The target was an Fe-S-cluster oxidoreductase from Alteromonadales.

Target sequence: MPNKADWQQIYSTEYVKAPECWKTCGGYCCKNFYGEHFNILDKNGVSLPLLEKEYEYYQSIGGISNITEPPKKRTFNLSNGKSFSIYLLSCNCGGVCEPHGHRPLICRIYPYFPVVDATGTIYDFEYAALMDLFYRDPDAEHKCTLVREQSERIKRELTISLRPLLQDPEVVFVFRCLKELVDRLKLKMNGYINTLDEKQLKKFISKYEWMILSGKPWKDKAFAQRIDDIYEEVKAAFGGEDFL

Starting nanobody (VHH), numbered sequentially along its chain: EVQLLESGGGEVQPGGSLRLSCAASGFTVSKSVLSWYRQAPGKQREWVSTILNNGSEFYAESVKGRFTISRDNAKNTLYLQMSSLRAEDTAVYYCAKLKVRGVGGALLLDVDYYWGQGTLVTVKP

Computed backbone of the complex, before any changes:
């Protein structure tokens, strides 16, 4: 059997050392970056995605107190017949998360997610949040203090600290799929939000919201086939057994 | 307590017009993403039209040019003006308030729907 992530160990790991960073930015990552421009998305909170086994552990320890709706399970069916599920938690914490030690993985590795090969080896990082995906580095105006001042340190620390998590082929598969999703959206959006004037920014955000709502960047057979290919690449890299 | 109450349905001849209303309480129409959906007998509920917080309007291809979504902020009411009605427009029409959240670290939406009870529109053969 391939290795499985140890969620107790993951929830006890300090991936990004930034206590109370919300005081410097007002907790924008817990709300929505550029949320004041949203016409569709709720500007007051985000949904947090948890892997199914992560959610089981999260529940067992009581979770966090700022969840506003019942958790929702969302299952993705691949064209190769496999499926995987995530849970969505509607978070409205506003930057203060209680108990802080119970927060999901996505909140622990912000502002980045790792870009990995089929073996789980990190070779790059992407921004983990909605509109951040379109920031051009370096950016002295980025609202997250970690991005402005600590980016290279955080990436170096994540390269080491994420290794145990990346021994799980399901996790590797999810991060590789996320990178594919991001790349396709970037091709459609063509631009960087930190280079736009206000009129251009409003148009860019409206287009982003429509792309996400419609799902158009990801509704084709080539994309579905690419996801199947990613599954097989990761399966082969981890010994050839199904992990879903 | 979000409540939505549809009205204005009825029977109409082909080519006719109807205006549906959706009285909202427990939230402000002008600050909400609001939609009309419909469900014909034996079919899945399908999207008809959405109006965004900023007033932008969107329509399903099957209704473009025939239906108009609008709202009256003073009356806290959403409308669907339907014209050039066809037999395939026969359905129960529902208004919905959508709460749409971005999913952190993912390119997904998390949508909560708040539905009205529906109003029947019948277009005679």
């Amino acid at each position: 059997m391939p290795n499985k992530a140890d969620w107790q160990q993951i929830y006890s790991t300090e991936y990004v050392k930034a206590p109370e960073c919300w005081k410097t930015c007002g907790g924008y990552c817990c709300k929505n970056f550029y949320g004041e421009h949203f016409n569709i998305l709720d500007k007051n909170g985000v949904s947090l995605p948890l892997l199914e086994k992560e959610y089981e552990y999260y529940q067992s320890i009581g979770g966090i107190s700022n969840i506003t709706e019942p958790p929702k399970k969302r299952t993705f069916n691949l064209s190769n017949g496999k499926s995987f599920s995530i849970y969505l938690l509607s978070c409205n914490c506003g930057g203060v998360c209680e108990p802080h030690g119970h927060r999901p993985l996505i909140c622990r590795i912000y502002p980045y997610f790792p870009v990995v090969d089929a073996t789980g080896t990190i070779y790059d990082f992407e921004y983990a949040a909605l509109m951040d995906l379109f920031y051009r580095d370096p950016d002295a105006e980025h609202k997250c203090t970690l991005v402005r001042e600590q980016s290279e340190r955080i990436k170096r620390e994540l390269t080491i600290s994420l290794r145990p998590l990346l021994q799980d082929p399901e996790v590797v598969f999810v991060f590789r799929c996320l990178k594919e999703l991001v790349d396709r959206l970037k091709l459609k959006m063509n631009g960087y939000i930190n280079t736009l004037d206000e009129k251009q920014l409003k148009k860019f955000i409206s287009k982003y919201e429509w792309m996400i709502l419609s799902g158009k960047p990801w509704k084709d057979k080539a994309f579905a086939q690419r996801i199947d290919d990613i599954y097989e690449e990761v399966k082969a890299a981890f010994g050839g057994e199904d992990f879903l | 307590e979000v409540q939505l109450l549809e009205s204005g349905g009825g029977e109409v001849q082909p080519g006719g017009s109807l205006r549906l209303s959706c009285a909202a309480s427990g939230f402000t129409v002008s600050k909400s993403v609001l939609s009309w959906y419909r469900q014909a007998p034996g079919k899945q509920r399908e999207w008809v039209s959405t109006i965004l917080n900023n007033g932008s309007e969107f329509y399903a291809e099957s209704v473009k040019g025939r239906f108009t979504i609008s709202r009256d902020n003073a009356k806290n009411t959403l409308y669907l003006q339907m014209s050039s009605l066809r037999a395939e427009d026969t359905a129960v029409y529902y208004c919905a308030k959508l709460k749409v959240r971005g999913v952190g670290g993912a390119l997904l939406l998390d949508v909560d729907y708040y539905w009205g009870q529906g109003t029947l529109v019948t277009v005679k053969p």

All structures were modeled, so every effect on binding should be read as a prediction rather than a measurement.

The first mutant, G102A in the binder's CDR3, came out far ahead of the starting design in the prediction. Gly102 had formed a backbone hydrogen bond with the backbone of target Ser47. Alanine kept that bond and added a methyl group against target Leu41. The gain plausibly came from filling a small nonpolar space and restricting a flexible backbone. This mutant became the working design.

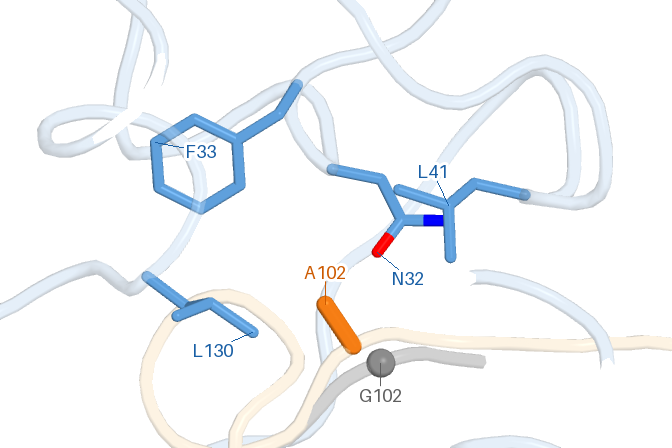
G102A near target Asn32, Phe33, Leu41 and Leu130, with the old residue in gray, the new one in orange and target residues in blue. Throughout, dashed lines are the polar contacts of just the one model drawn; the text counts only contacts that most of the models share.

R101K+L108P, both in CDR3, left predicted binding essentially unchanged. Lys101 preserved arginine's hydrogen bond to target Ser90, but exchanged contacts with target Gly45 and Val46 for packing against Asp42 and a salt bridge to Glu69. Binder residue 108 switched from target Phe76 to Trp218. Keeping a positive charge at 101 and a nonpolar group at 108 may have made these even trades. Neither mutation was retained.

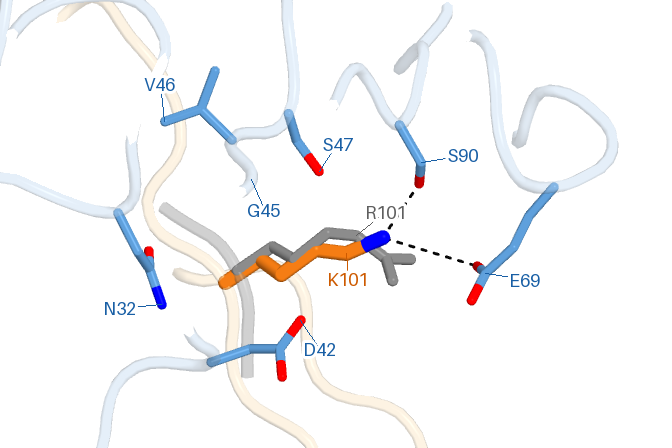
R101K with target Asp42, Gly45, Val46, Glu69 and Ser90.

The CDR3 mutant V103I+D112T was predicted to improve binding. Ile103 lay against target Pro49 and Leu88, as valine had, with slightly more hydrophobic bulk. Asp112 had formed a salt bridge with target Lys72 but also sat near the negatively charged target Glu69. Neutral Thr112 hydrogen-bonded to Lys72 without that repulsion. Fuller packing, charge relief or both could have been responsible. Both mutations joined G102A in the working design.

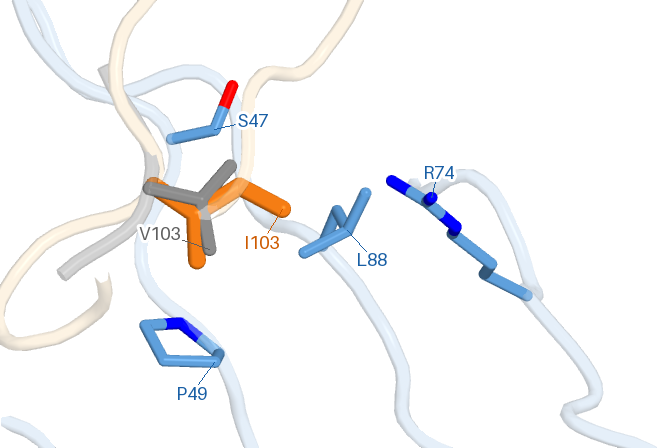
V103I beside target Ser47, Pro49, Arg74 and Leu88.

The calculation strongly disfavored T50P+L107D. In CDR3, Leu107 had occupied a hydrophobic patch formed by target Leu130, Leu181, Val182, Leu185 and Trp218. Asp107 touched only Leu130, Leu133 and Leu185 there, and placing a carboxylate among leucines probably cost it favorable interactions with water. In CDR2, Pro50 lost threonine's contact with target Trp210. The two effects could not be separated, and the pair was discarded.

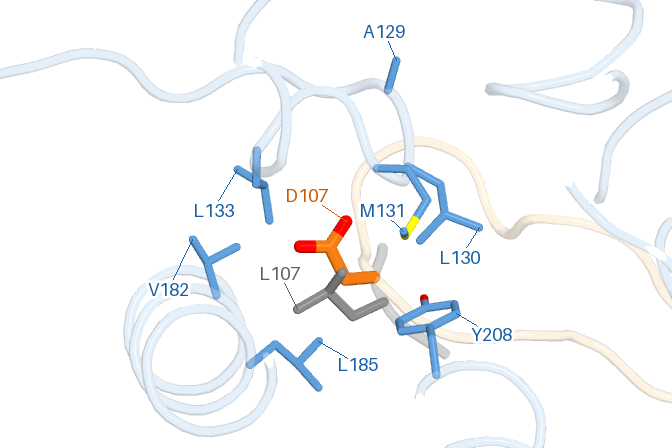
L107D among target Leu130, Leu133, Val182 and Leu185.

L52D, in CDR2, fell far behind the working design in the prediction. Leu52 had rested on target Ile40, whereas Asp52 contacted target Asn39. Binder Trp47, in the framework, and Thr50 both lost their contacts with target Trp210. New hydrogen bonds from binder Asn53 and Asn54 to Asn39 apparently could not make up for the lost hydrophobic packing. Leucine was kept.

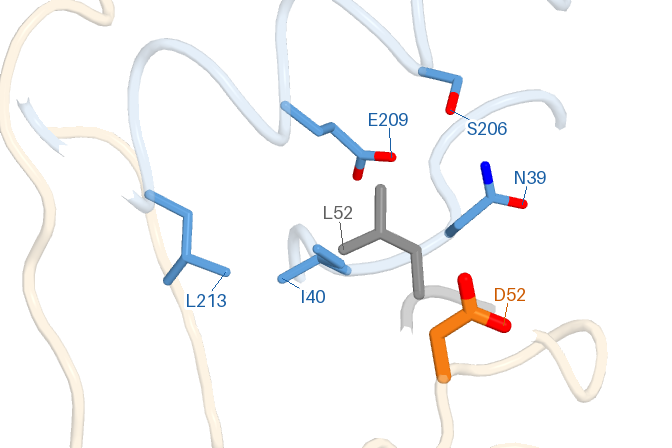
L52D near target Asn39, Ile40, Glu209 and Leu213.

D110E, in CDR3, was predicted to impair binding. Glutamate maintained both the hydrogen bond to target Ser47 and the salt bridge to target Lys72, but no longer packed against Ser47 and Leu88 on the target's strands. Because the charge was unchanged, the result suggested that the shorter aspartate fitted this site more closely. Asp110 stayed.

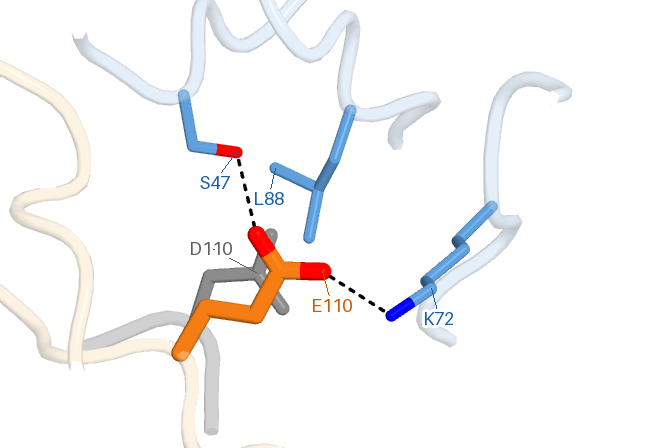
D110E with target Ser47, Lys72 and Leu88.

R101F was heavily disfavored by the calculation. In the working design, Arg101 formed a salt bridge with target Asp42 and hydrogen bonds with target Ser90 and Asn92, while lying along Asp42, Gly45 and Val46. Phenylalanine covered the same surface and more, but made none of the polar bonds. This site therefore seemed to depend on charge and hydrogen bonding more than on coverage, and arginine was retained.

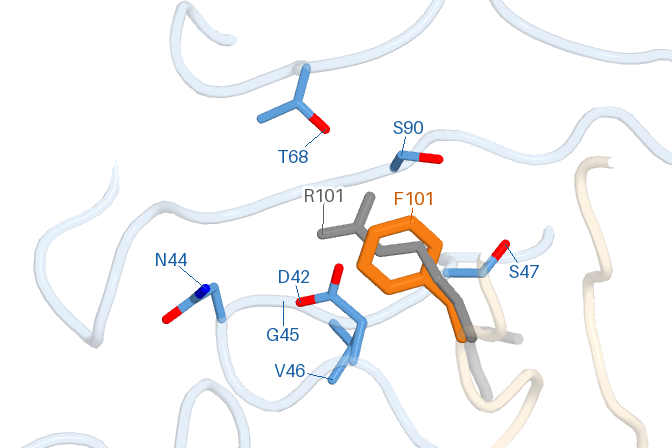
R101F alongside target Asp42, Gly45, Val46, Ser47 and Ser90.

With L109R in CDR3, the binder came out behind in the prediction. Leu109 had packed against Ile212 and Leu213 on a target helix, and its backbone had hydrogen-bonded to target Arg74. Arginine kept the packing and bonded to the backbones of both helix residues, but the Arg74 bond disappeared. Its positive charge also approached target Arg74 and Lys219, a likely source of repulsion. The mutation was dropped.

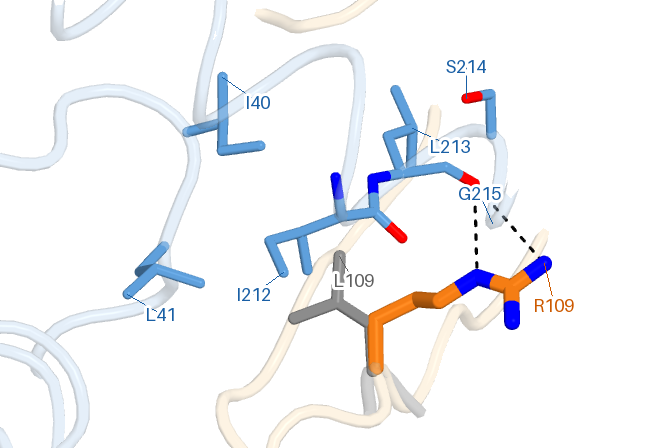
L109R near target Ile40, Leu41, Ile212 and Leu213.

V33L+R101W, spanning CDR1 and CDR3, was predicted to impair binding severely. Binder Val33 had contacted target Ile40, and Arg101 had bonded to target Asp42, Ser90 and Asn92. The mutant could not be placed reliably on the target, so no new contacts were available to explain the result. Removal of the arginine was a plausible cause given R101F, while the effect of Leu33 remained unknown. The working design was unchanged.

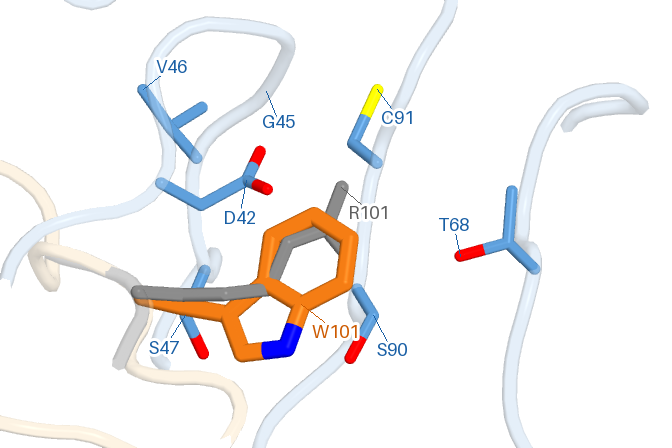
R101W with target Asp42, Gly45, Val46 and Ser90.

The calculation disfavored the CDR3 pair G105D+L107W. Gly105 had only grazed the target, whereas Asp105 contacted target Ala128 and Ala129 and formed a backbone hydrogen bond with Leu130. Trp107 spread across the hydrophobic patch and bonded to the Ala128 backbone, but gave up leucine's contacts with target Leu181 and Trp218. A charge in nonpolar surroundings or an oversized ring may have outweighed the added contacts. Neither mutation was kept.

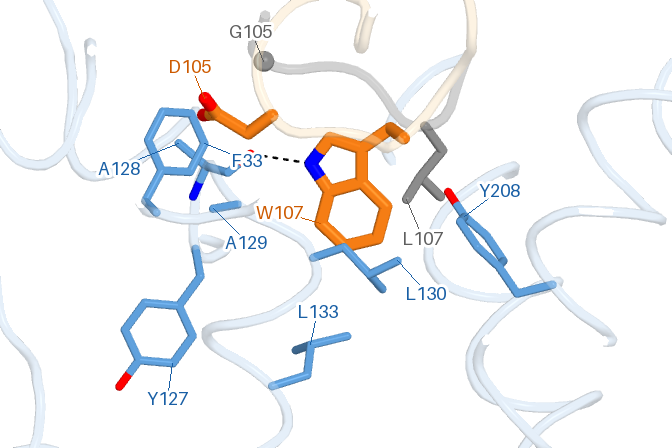
G105D+L107W among target Phe33, Ala128, Ala129, Leu130 and Leu133.

N53F+V100L, in CDR2 and CDR3, came out far behind in the prediction. Asn53 had hydrogen-bonded to the backbone of target Asn39 and touched both Asn39 and Ile40. Phe53 retained only the packing against Asn39. Leu100 reproduced valine's contact with target Ile40 and its backbone bond to target Asp42. Elsewhere, contacts with target Ser206, Trp210 and Leu213 were lost. The local changes pointed toward position 53, although it was not tested alone. The pair was rejected.

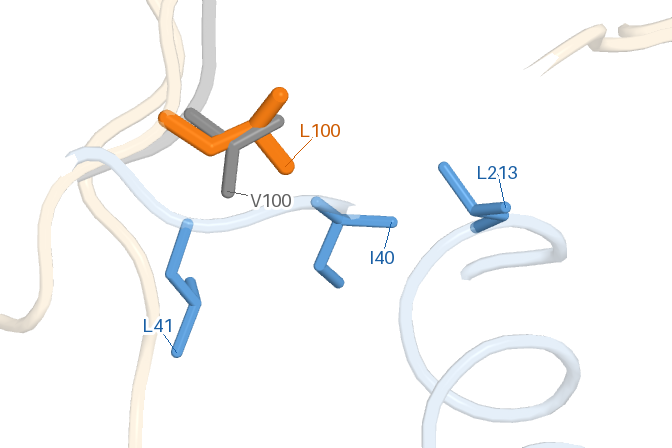
V100L beside target Ile40, Leu41 and Leu213.

For R101Y+I103W, the prediction was a large impairment of binding. Like phenylalanine, Tyr101 lacked arginine's salt bridge and hydrogen bonds. Trp103 kept isoleucine's contact with target Pro49 but left Leu88, reaching target Val46, Leu48, Ile106 and Tyr110. The binder shifted on the target, and its Trp47 and Thr50 separated from target Trp210. The large ring at 103 may have driven that movement, but losing Arg101 could itself have explained the outcome. Both mutations were set aside.

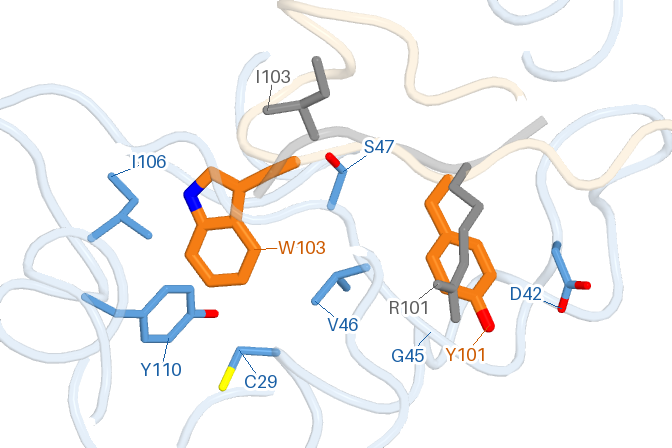
R101Y+I103W with target Asp42, Val46, Ser47, Ile106 and Tyr110.

F58I, in CDR2, was disfavored by the calculation. Phe58 had packed against target Trp210, which the shorter, branched isoleucine hardly reached. Binder Thr50 also lost contact with Trp210, and binder Asn54 lost its hydrogen bond to target Ser206, although new contacts formed at target Asn39 and Ser90. A broad aromatic ring appeared better suited to the tryptophan, and phenylalanine remained in the working design.

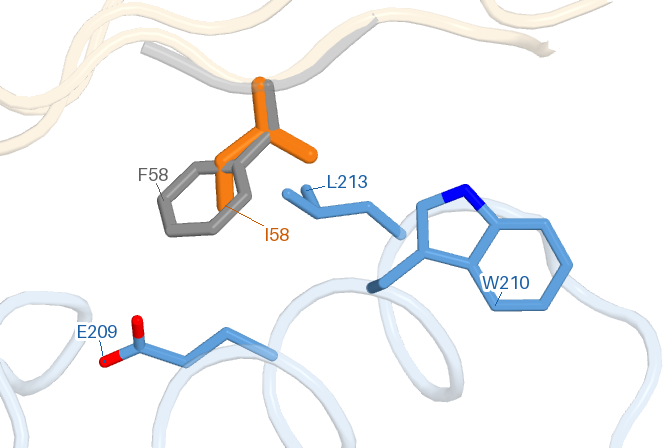
F58I near target Glu209, Trp210 and Leu213, with the previous binder superimposed on the new pose.

V100L+A102V came out behind in the prediction. Both CDR3 residues maintained their backbone hydrogen bonds, to target Asp42 and Ser47 respectively. Leu100 reached target Leu213 in addition to Ile40, while binder Leu98 lost contact with Leu213. Val102 touched target Leu41, whereas Ala102 had touched target Tyr34 in the current working design. These contacts did not clearly explain the decline, though crowding was possible. The pair was not adopted.

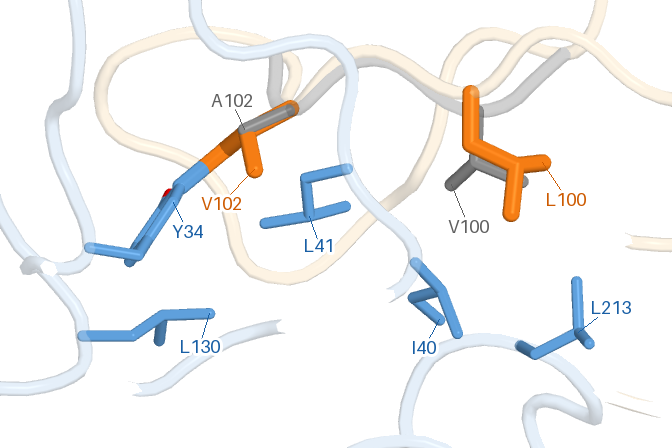
V100L+A102V among target Tyr34, Ile40, Leu41, Leu130 and Leu213.

V33F+V100F was predicted to impair binding greatly. Both binder valines had contacted target Ile40. The phenylalanines kept that contact and extended to target Leu213, with Phe100 also reaching Leu41. However, binder Trp47 and Thr50 lost target Trp210, and binder Leu98 lost Leu213. Two large rings around the same isoleucine may have displaced neighboring parts of the interface. The valines were kept.

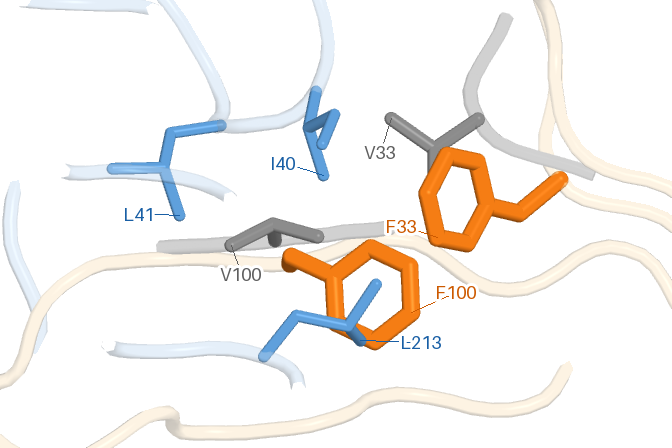
V33F+V100F around target Ile40, Leu41 and Leu213.

The calculation favored F58Y+L107P. Tyr58 preserved the aromatic contact with target Trp210. Pro107 remained against target Leu181, Val182 and Trp218 while giving up leucine's contacts with Leu130 and Leu185, and binder Leu108 gained a contact with Trp218. The contacts alone offered no clear reason for the gain. Proline may have stiffened CDR3 in a suitable shape, but its contribution could not be separated from that of tyrosine. Both mutations entered the working design.

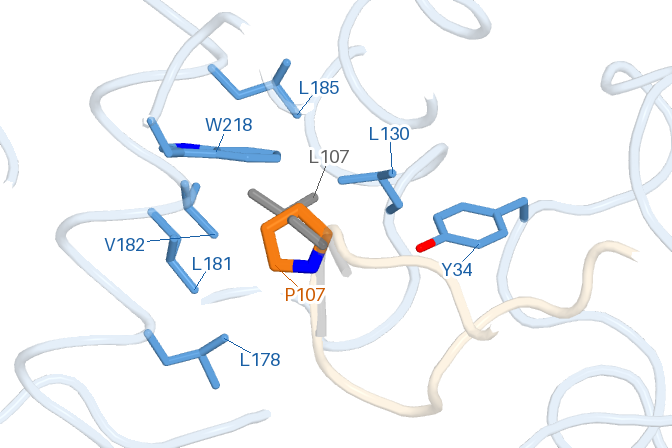
L107P with target Leu130, Leu181, Val182, Leu185 and Trp218.

The best design overall carried F58Y+G102A+V103I+L107P+D112T. It came out far ahead of the starting nanobody in the prediction, and its interface was modeled with confidence.

Final sequence: EVQLLESGGGEVQPGGSLRLSCAASGFTVSKSVLSWYRQAPGKQREWVSTILNNGSEYYAESVKGRFTISRDNAKNTLYLQMSSLRAEDTAVYYCAKLKVRAIGGAPLLDVTYYWGQGTLVTVKP

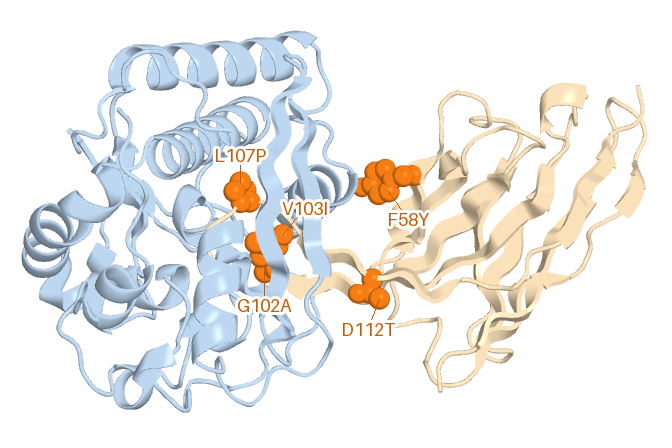
The final complex, with the target in pale blue, the binder in pale orange and side chains that differ from the start as orange spheres.

Overall, the predictions favored a binder whose CDR3 formed backbone hydrogen bonds with target Asp42 and Ser47 and carried modestly sized nonpolar side chains: Val100, Ala102, Ile103, Pro107 and Leu109. Alanine at 102 was the only improvement isolated in a single mutant. The preferred polar residues were Arg101 facing target Asp42, Ser90 and Asn92, the short Asp110 facing target Lys72, and possibly a neutral residue at 112 near target Glu69. In CDR2, the predictions favored Leu52 near target Ile40, an aromatic residue at 58 against target Trp210, and probably Asn53 bonded to target Asn39.

The calculation disfavored charges at the nonpolar positions 52 and 109, a longer acid at 110, and aromatic replacements for Arg101. Paired mutations also argued, less directly, against aspartate at 105 or 107, larger side chains at 33, 100 or 102, and tryptophan at 103 or 107. Additional contacts did not by themselves improve predicted binding, which appeared to depend more on matching each site's size and polarity.